User: The target, a DUF1858 domain-containing protein from a Bacteroidota bacterium, has a lone tryptophan in one of its loops. The binder is an antibody Fv.

Target sequence: MNRPITAEMDLEDVASITPKAIRLLTERNIVCIACGTPLWKTVGEAIQDAGLDNVDVIVAEVNAELAAVE

Starting Fv: VH: QVQLQQPGAELVKPGASVKLSCKASGYIFTNYDIHWVKQRPGHGLEWIGEIDPKDGTTNYNEKIQKKATLTADKSSSTAFMQLSSLTSEDSAVYYCARNRGRHVTDVWGAGTTVTVSS VL: DILLTQSPAILSVSPGERVSFSCRASQSVGYDLHWYQQRTNGSPRLLIKYADLSHSGIPSRFSGSGSGTDFTLSINSVESEDIANYYCQQADALPFTFGSGTKLEIK

Predicted complex (target, then binder):
């Protein structure tokens, strides 16, 4: 089972714990990785930097997809 | 190497104030929050509050009498905690610690021992 | 406030034994549970973050498990340098809180 993420998690830790979440965020045009390395920011910061202000909604959507992928 | 430098000890009188320092080095100071934790002998660890040095935003443990005022000076990479109206219950070791992400505290200072005695 | 109950207060084991530390939260904290070691006269040292992710540089004999309300820190073969107090800490809700601690002693 893919472990859920929160807005407060660092992308480095997400990449270690739930790497599929990085892919799901990237599919929403949220930049999480540069030069092969997770960006130094939280999930929420990455969402905001993508110009999106519905952080909690996006996190909930990603977590729902993580739960369904089993 | 990442360090948080704290003075080792402070001796203060009841009713006085003390300002504890926490000097950061080896990383970008404004990229991490600074947390403060109190440890009295036999009482474990108690979270006092946090400060974001980027903009000075603070959160305090509301269950503790508001004794602490947290500040940060970006130019010196130093966080401060002022404790006021000191009593013997404030005698403790006070740690500063670096935090980011899901409030994971990865680097701790060595702590300042505050002794309040008449 | 979220209360973290650690049991037992003292663990006394022989070198090389496996030991487990329990932390129970008064309400679910998800995976927002972190473990610290504090040796006598030392500062806390982060061991395990997010319930089961080992912090950089921590010996592999330390591991964590659990989610929600019940968490375990384990040392699979205790060494004399592991004599310390161990604390759990939740970061799910303000104010952040620590458990009362478990002291590890070596027989």
């Amino acid at each position: 089972m893919n472990r859920p993420i929160t807005a407060e998690m660092d992308l480095e830790d997400v990449a270690s714990i739930t790497p599929k979440a990085i892919r799901l965020l990237t599919e929403r045009n949220i930049v999480c990785i540069a030069c092969g390395t997770p960006l130094w920011k939280t999930v929420g910061e990455a969402i905001q930097d993508a110009g999106l202000d519905n952080v909690d909604v996006i996190v909930a959507e990603v977590n729902a997809e993580l739960a369904a992928v089993e | 190497q990442v360090q948080l430098q704290q003075p080792g000890a402070e001796l203060v009188k009841p009713g006085a104030s003390v300002k504890l320092s926490c000097k950061a080095s080896g990383y970008i100071f404004t990229n991490y929050d600074i947390h403060w934790v109190k440890q009295r002998p036999g009482h474990g660890l108690e979270w006092i509050g946090e400060i974001d040095p980027k903009d000075g935003t603070t959160n305090y443990n509301e269950k503790i009498q508001k004794k602490a005022t947290l500040t940060a000076d970006k130019s010196s990479s130093t966080a401060f905690m002022q404790l006021s109206s000191l009593t013997s219950e404030d005698s403790a070791v006070y740690y500063c610690a670096r935090n980011r992400g899901r409030h994971v505290t990865d680097v701790w200072g060595a702590g300042t021992t505050v002794t309040v005695s008449s | 406030d979220i209360l973290l109950t650690q049991s037992p207060a003292i663990l006394s084991v022989s070198p090389g034994e496996r030991v487990s530390f329990s932390c129970r939260a008064s309400q679910s904290v998800g995976y927002d549970l972190h473990w610290y070691q504090q040796r006598t006269n030392g500062s806390p040292r982060l061991l395990i973050k997010y319930a089961d992710l080992s912090h950089s540089g921590i010996p592999s004999r330390f591991s964590g498990s659990g989610s929600g309300t019940d968490f375990t820190l384990s040392i699979n073969s205790v060494e004399s340098e592991d004599i310390a107090n161990y604390y759990c800490q939740q970061a799910d809700a303000l104010p952040f809180t620590f458990g009362s601690g478990t002291k590890l002693e070596i027989k």

How should I read the replacements?

Expert: Every structure, gain, loss and tie here is computed rather than measured. H: and L: mark the binder's heavy and light chains, numbered sequentially along each. Each step is compared with the current lead, initially the starting Fv, which has no reliably predicted placement on the target.

User: After L:L53A, in CDR-L2, how well does this Fv bind?

Expert: Less well than before, the model predicts. Alanine removes most of leucine's hydrophobic side chain, but neither version docks reliably, so no particular contact explains the drop.

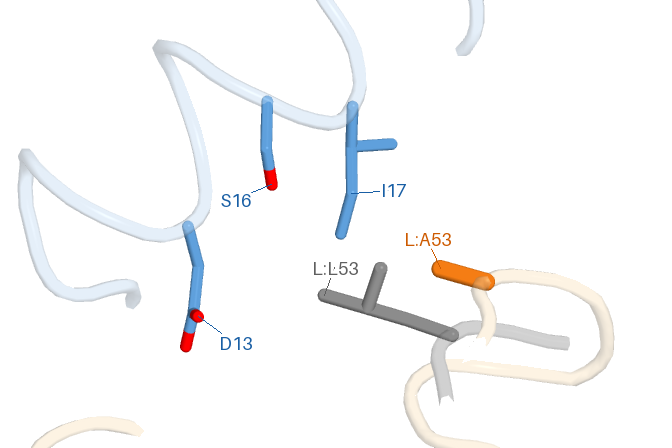
L:L53A near target Asp13, Ser16 and Ile17, with the old side chain gray, the new one orange and target residues blue. Here and below, any dashes link polar atoms that lie close in one sampled model; the description keeps to bonds found in a majority of the models.

User: Does L:L53I improve binding, or is it a liability?

Expert: It's a predicted liability. Isoleucine matches leucine in size but branches closer to the backbone. Shape may matter, though the pose remains uncertain.

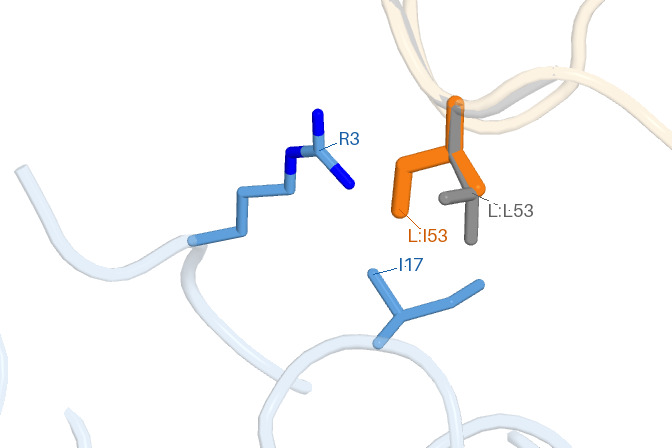
L:L53I with target Arg3 and Ile17, the old binder laid onto the new pose.

User: Is L:Y50D, also in CDR-L2, a stronger binder than the current lead, or a weaker one?

Expert: A weaker one, by prediction. An aromatic ring gives way to a short, negative side chain, which might suit this acidic target poorly. There is no dependable pose to check that against.

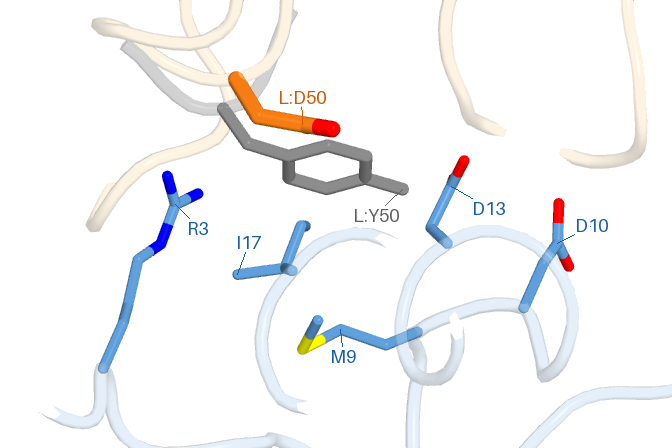
L:Y50D with target Arg3, Met9, Asp10, Asp13 and Ile17.

User: True or false: H:N31V, in CDR-H1, would outperform the current lead.

Expert: False, it is expected to underperform. Valine trades a polar amide for a hydrophobic branch, and the Fv still finds no clear position, leaving the cause open.

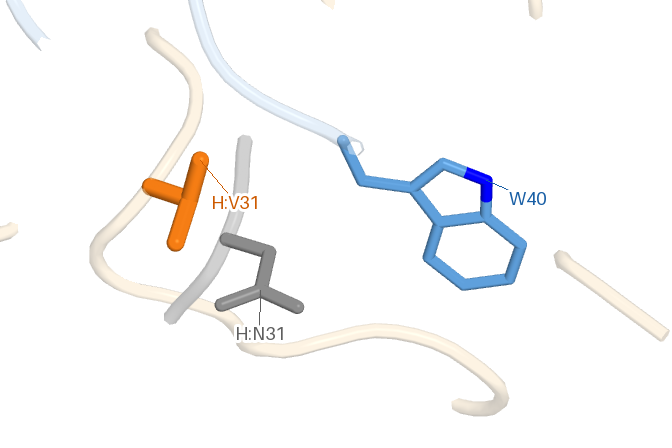
H:N31V with target Trp40.

User: How should H:G101L, in CDR-H3, be ranked against the current lead?

Expert: Below it in predicted binding. Leucine adds bulk and restricts the backbone where glycine leaves it free. Either could matter, but the docking is too uncertain to say.

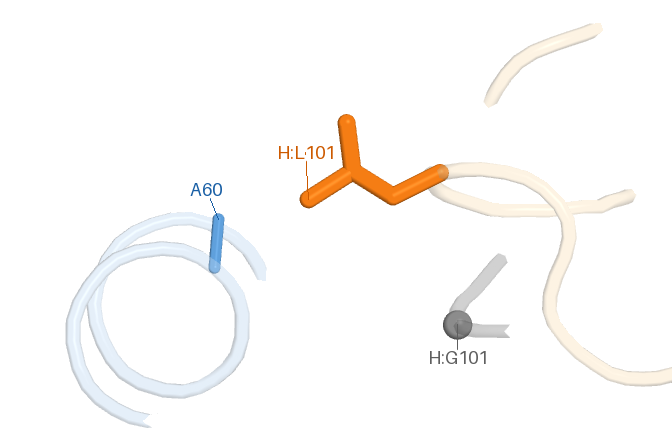
H:G101L with target Ala60, the old binder laid onto the new pose.

User: How well does the Fv bind after H:G101T?

Expert: Less well than the current lead, in the model. Again there are no trustworthy contacts. Since a smaller, polar side chain also loses, this position may favor glycine itself.

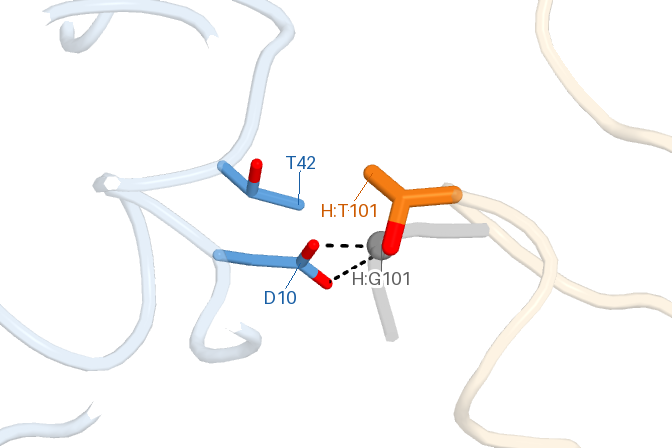
H:G101T with target Asp10 and Thr42, the old binder laid onto the new pose.

User: Is H:R100S, next door, an improvement or a liability?

Expert: A liability, as computed. Serine gives up arginine's reach and positive charge, both plausibly useful against an acidic protein, although neither design has a settled pose.

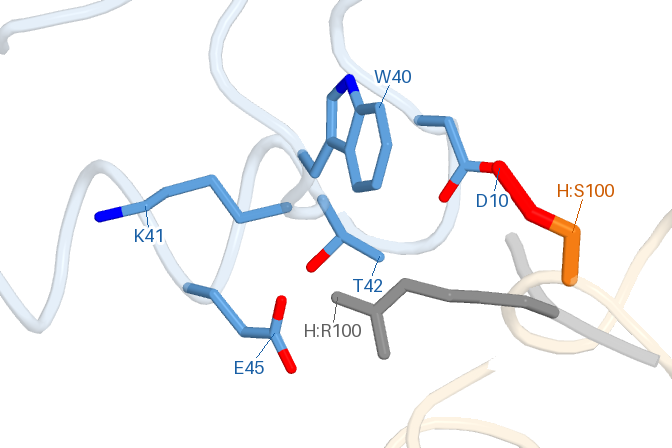
H:R100S with target Asp10, Trp40, Lys41, Thr42 and Glu45.

User: Which describes H:R102K, in the same loop: stronger or weaker?

Expert: Much stronger, by prediction, and it becomes the current lead. The Fv now docks convincingly, with H:Lys102 just brushing target Thr6 and Glu8. Lysine keeps the charge with a slimmer tip and may be easier to accommodate, but such light contact doesn't explain so large a gain.

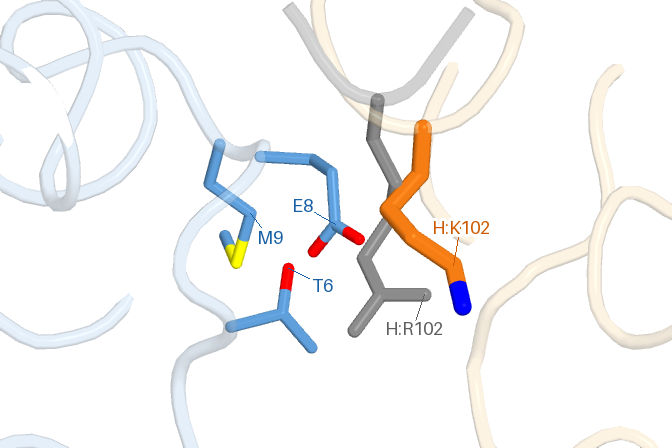
H:R102K with target Thr6, Glu8 and Met9.

User: True or false: L:A93S, in CDR-L3, would beat the current lead.

Expert: False, the two are predicted to roughly tie. Neither alanine nor serine makes lasting contact with the target, so the added hydroxyl has no evident partner there. L:Ala93 stays.

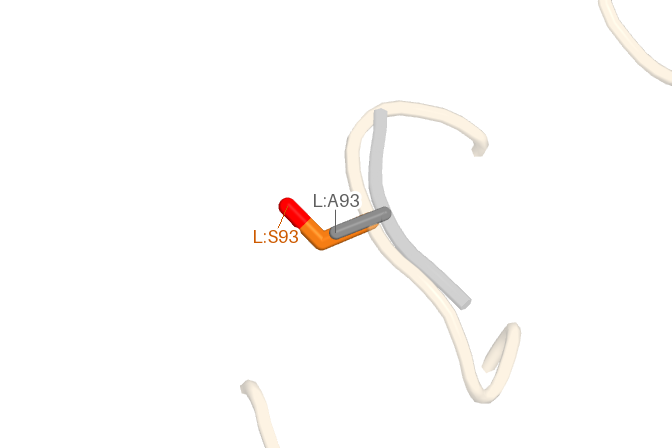
L:A93S, with no target residue close enough to draw.

User: Where does H:Y32L, in CDR-H1, rank against the current lead?

Expert: Above it in computed binding, so it is carried forward. H:Tyr32 rests against target Trp40, whereas leucine only grazes it. H:Asn31 also loses its packing on that ring, while H:Arg100 switches its salt bridge from target Glu45 to Glu12. The gain may come from this rearrangement, since direct contact at the replaced position shrinks.

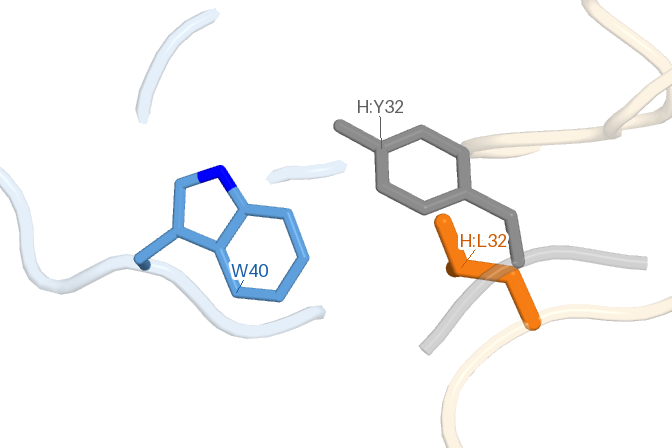
H:Y32L with target Trp40.

User: After L:Y31Q, in CDR-L1, how well does the Fv bind?

Expert: Far less well, the model predicts. L:Tyr31 lies against target Arg3, and with glutamine the Fv no longer docks reliably. An aromatic face makes a good platform for arginine, which a flexible amide probably cannot supply.

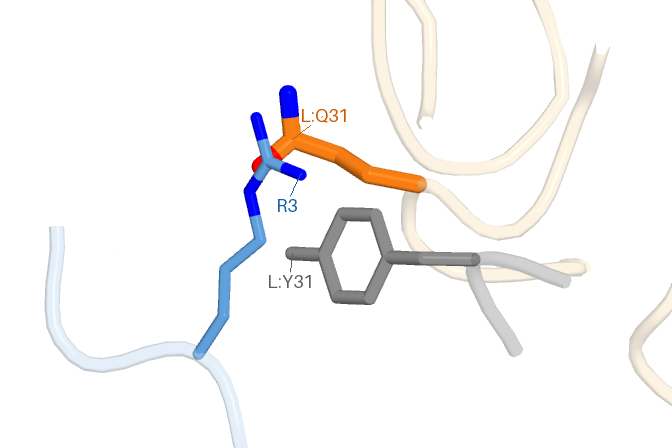
L:Y31Q with target Arg3.

User: Does H:R100G help binding or hurt it?

Expert: It is predicted to hurt badly. H:Arg100 presses against target Asp10 and Trp40 and forms salt bridges with Asp10 and Glu12. Glycine can do none of this, and the pose becomes uncertain. Together with the serine result, this suggests a need for a long, positive side chain.

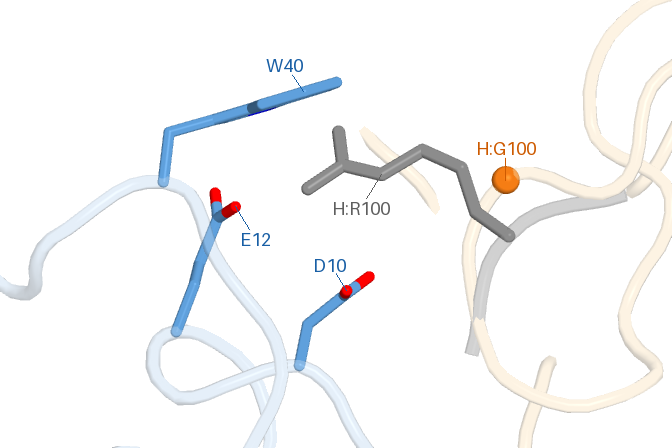
H:R100G with target Asp10, Glu12 and Trp40, the variant laid onto the earlier design's pose.

User: Is L:L53V stronger or weaker than the current lead?

Expert: Weaker, as modelled. L:Leu53 fits against Asp13, Ser16 and Ile17 on a target helix, while the shorter valine keeps only Ile17. Alanine and isoleucine also lose in the starting Fv, so leucine's reach and branching both seem to count.

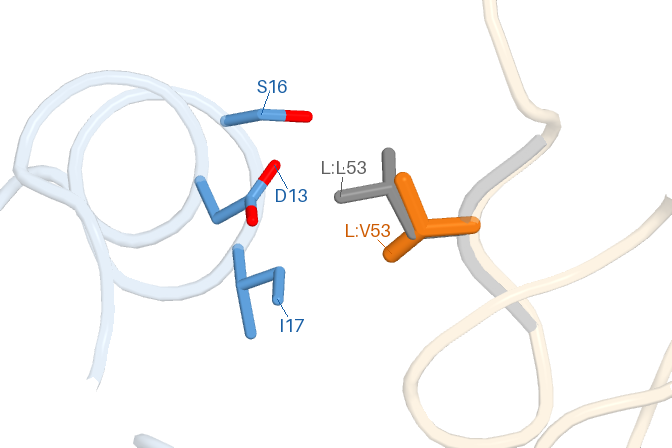
L:L53V with target Asp13, Ser16 and Ile17.

User: True or false: H:N31K would outperform the current lead.

Expert: True, according to the prediction, and it is kept. H:Asn31 only skims target Trp40, whereas lysine lies against the ring and forms a salt bridge with target Glu45. Its long chain and charged tip appear to suit an aromatic residue beside an acid. Valine, which loses in the starting Fv, has neither feature.

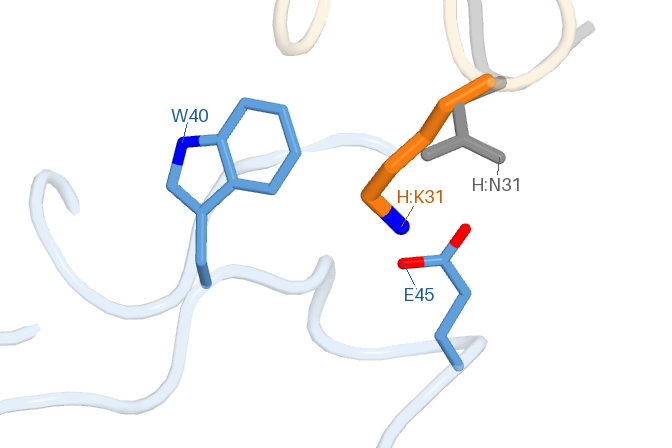
H:N31K with target Trp40 and Glu45.

User: How does H:G101Q rank against the current lead?

Expert: Far below it in predicted binding. H:Gly101 sits in light contact with target Glu8 and Asp10, and glutamine leaves the Fv without a dependable pose. As with leucine and threonine, a side chain may crowd the interface or disturb the loop's shape.

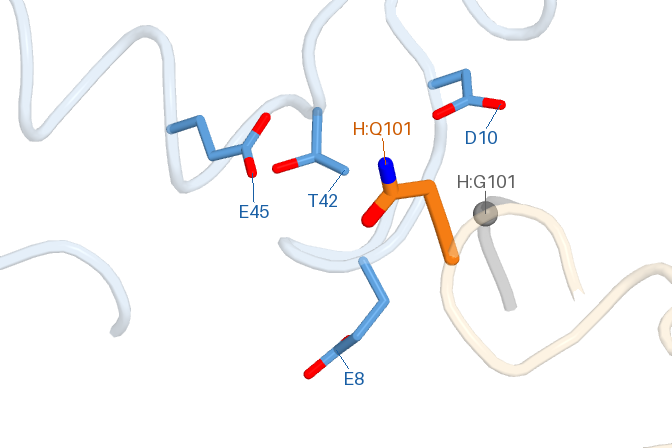
H:G101Q with target Glu8, Asp10, Thr42 and Glu45.

User: How well does the Fv bind after L:S54L, in CDR-L2?

Expert: About as well as before, by prediction. Although next to L:Leu53, this position makes no consistent target contact as serine or leucine, so the extra hydrophobic surface seems to go unused. L:Ser54 stays.

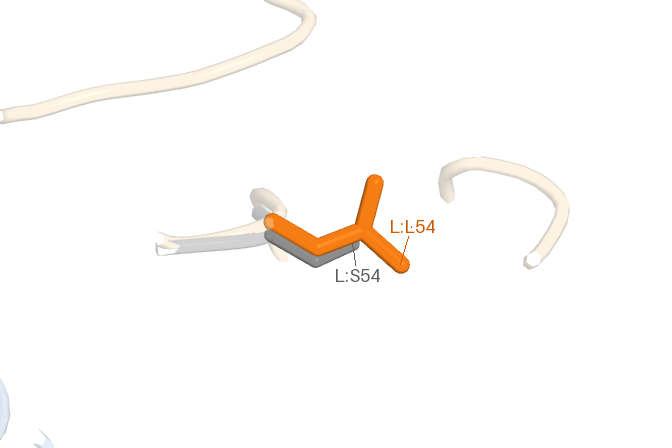
L:S54L, with no target residue close enough to draw.

User: Does H:L32R improve binding, or is it a liability?

Expert: It improves predicted binding and becomes the current lead. H:Leu32 by now sits against target Trp40. Arginine keeps that contact and adds salt bridges to target Asp10 and Glu45, while H:Arg100 regains close packing on Asp10. Unlike tyrosine or leucine, arginine can both cover the ring and pair with the surrounding acids, which probably explains the gain.

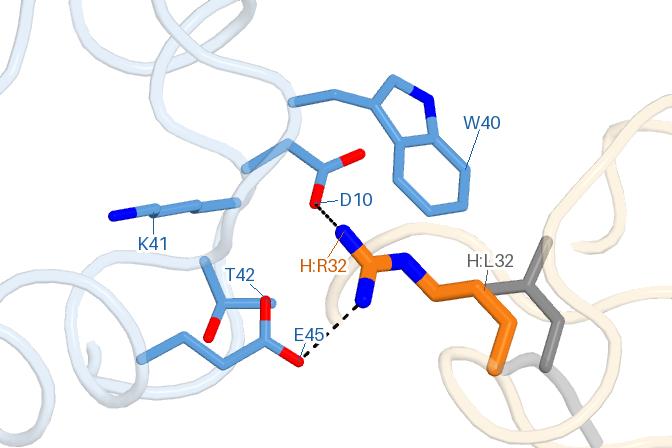
H:L32R with target Asp10, Trp40, Lys41, Thr42 and Glu45.

User: Which design is best overall?

Expert: The one carrying H:N31K, H:Y32R (by way of leucine) and H:R102K. It is predicted to bind far better than the starting Fv, with a confidently modelled interface.

Its sequence: VH: QVQLQQPGAELVKPGASVKLSCKASGYIFTKRDIHWVKQRPGHGLEWIGEIDPKDGTTNYNEKIQKKATLTADKSSSTAFMQLSSLTSEDSAVYYCARNRGKHVTDVWGAGTTVTVSS VL: DILLTQSPAILSVSPGERVSFSCRASQSVGYDLHWYQQRTNGSPRLLIKYADLSHSGIPSRFSGSGSGTDFTLSINSVESEDIANYYCQQADALPFTFGSGTKLEIK

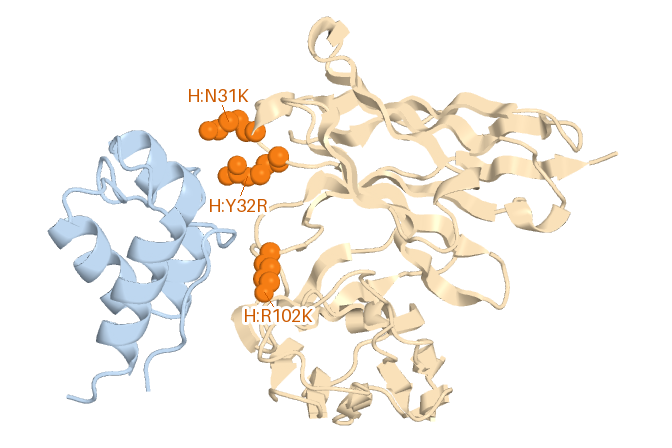
The whole final complex, with the target pale blue, the binder pale orange and side chains that differ from the start as orange spheres.

User: What does this target want from a binder?

Expert: The predictions favor long, positive side chains around target Trp40 and its neighboring acids. H:Lys31, H:Arg32 and H:Arg100 all lie against the ring. H:Arg32 pairs with target Asp10 and Glu45, and H:Arg100 with Asp10 and Glu12, while H:Lys31 no longer shows its bridge to Glu45 in the final model. Charge alone is not enough, since lysine is strongly favored over arginine at H:102, where it rests on target Glu8. H:101 does best as glycine.

On the light chain, the predictions favor keeping the aromatic residues and the leucine. L:Tyr31 lies against target Arg3. L:Tyr50 makes a backbone hydrogen bond to Arg3 and contacts target Met9, Asp13 and Ile17, and L:Leu53 covers Asp13, Ser16 and Ile17 on the same helix. Salt bridges from L:Asp52 to target Arg3 and from framework L:Lys49 to target Asp13 complete the interface, though neither is tested by a replacement.

The predictions argue against shortening H:Arg100, adding a side chain at H:101, putting valine at H:31, exchanging either light-chain contact tyrosine for a smaller polar residue, or shrinking or rebranching L:Leu53. The replacements at L:54 and L:93, which lack steady target contact, bring no expected benefit.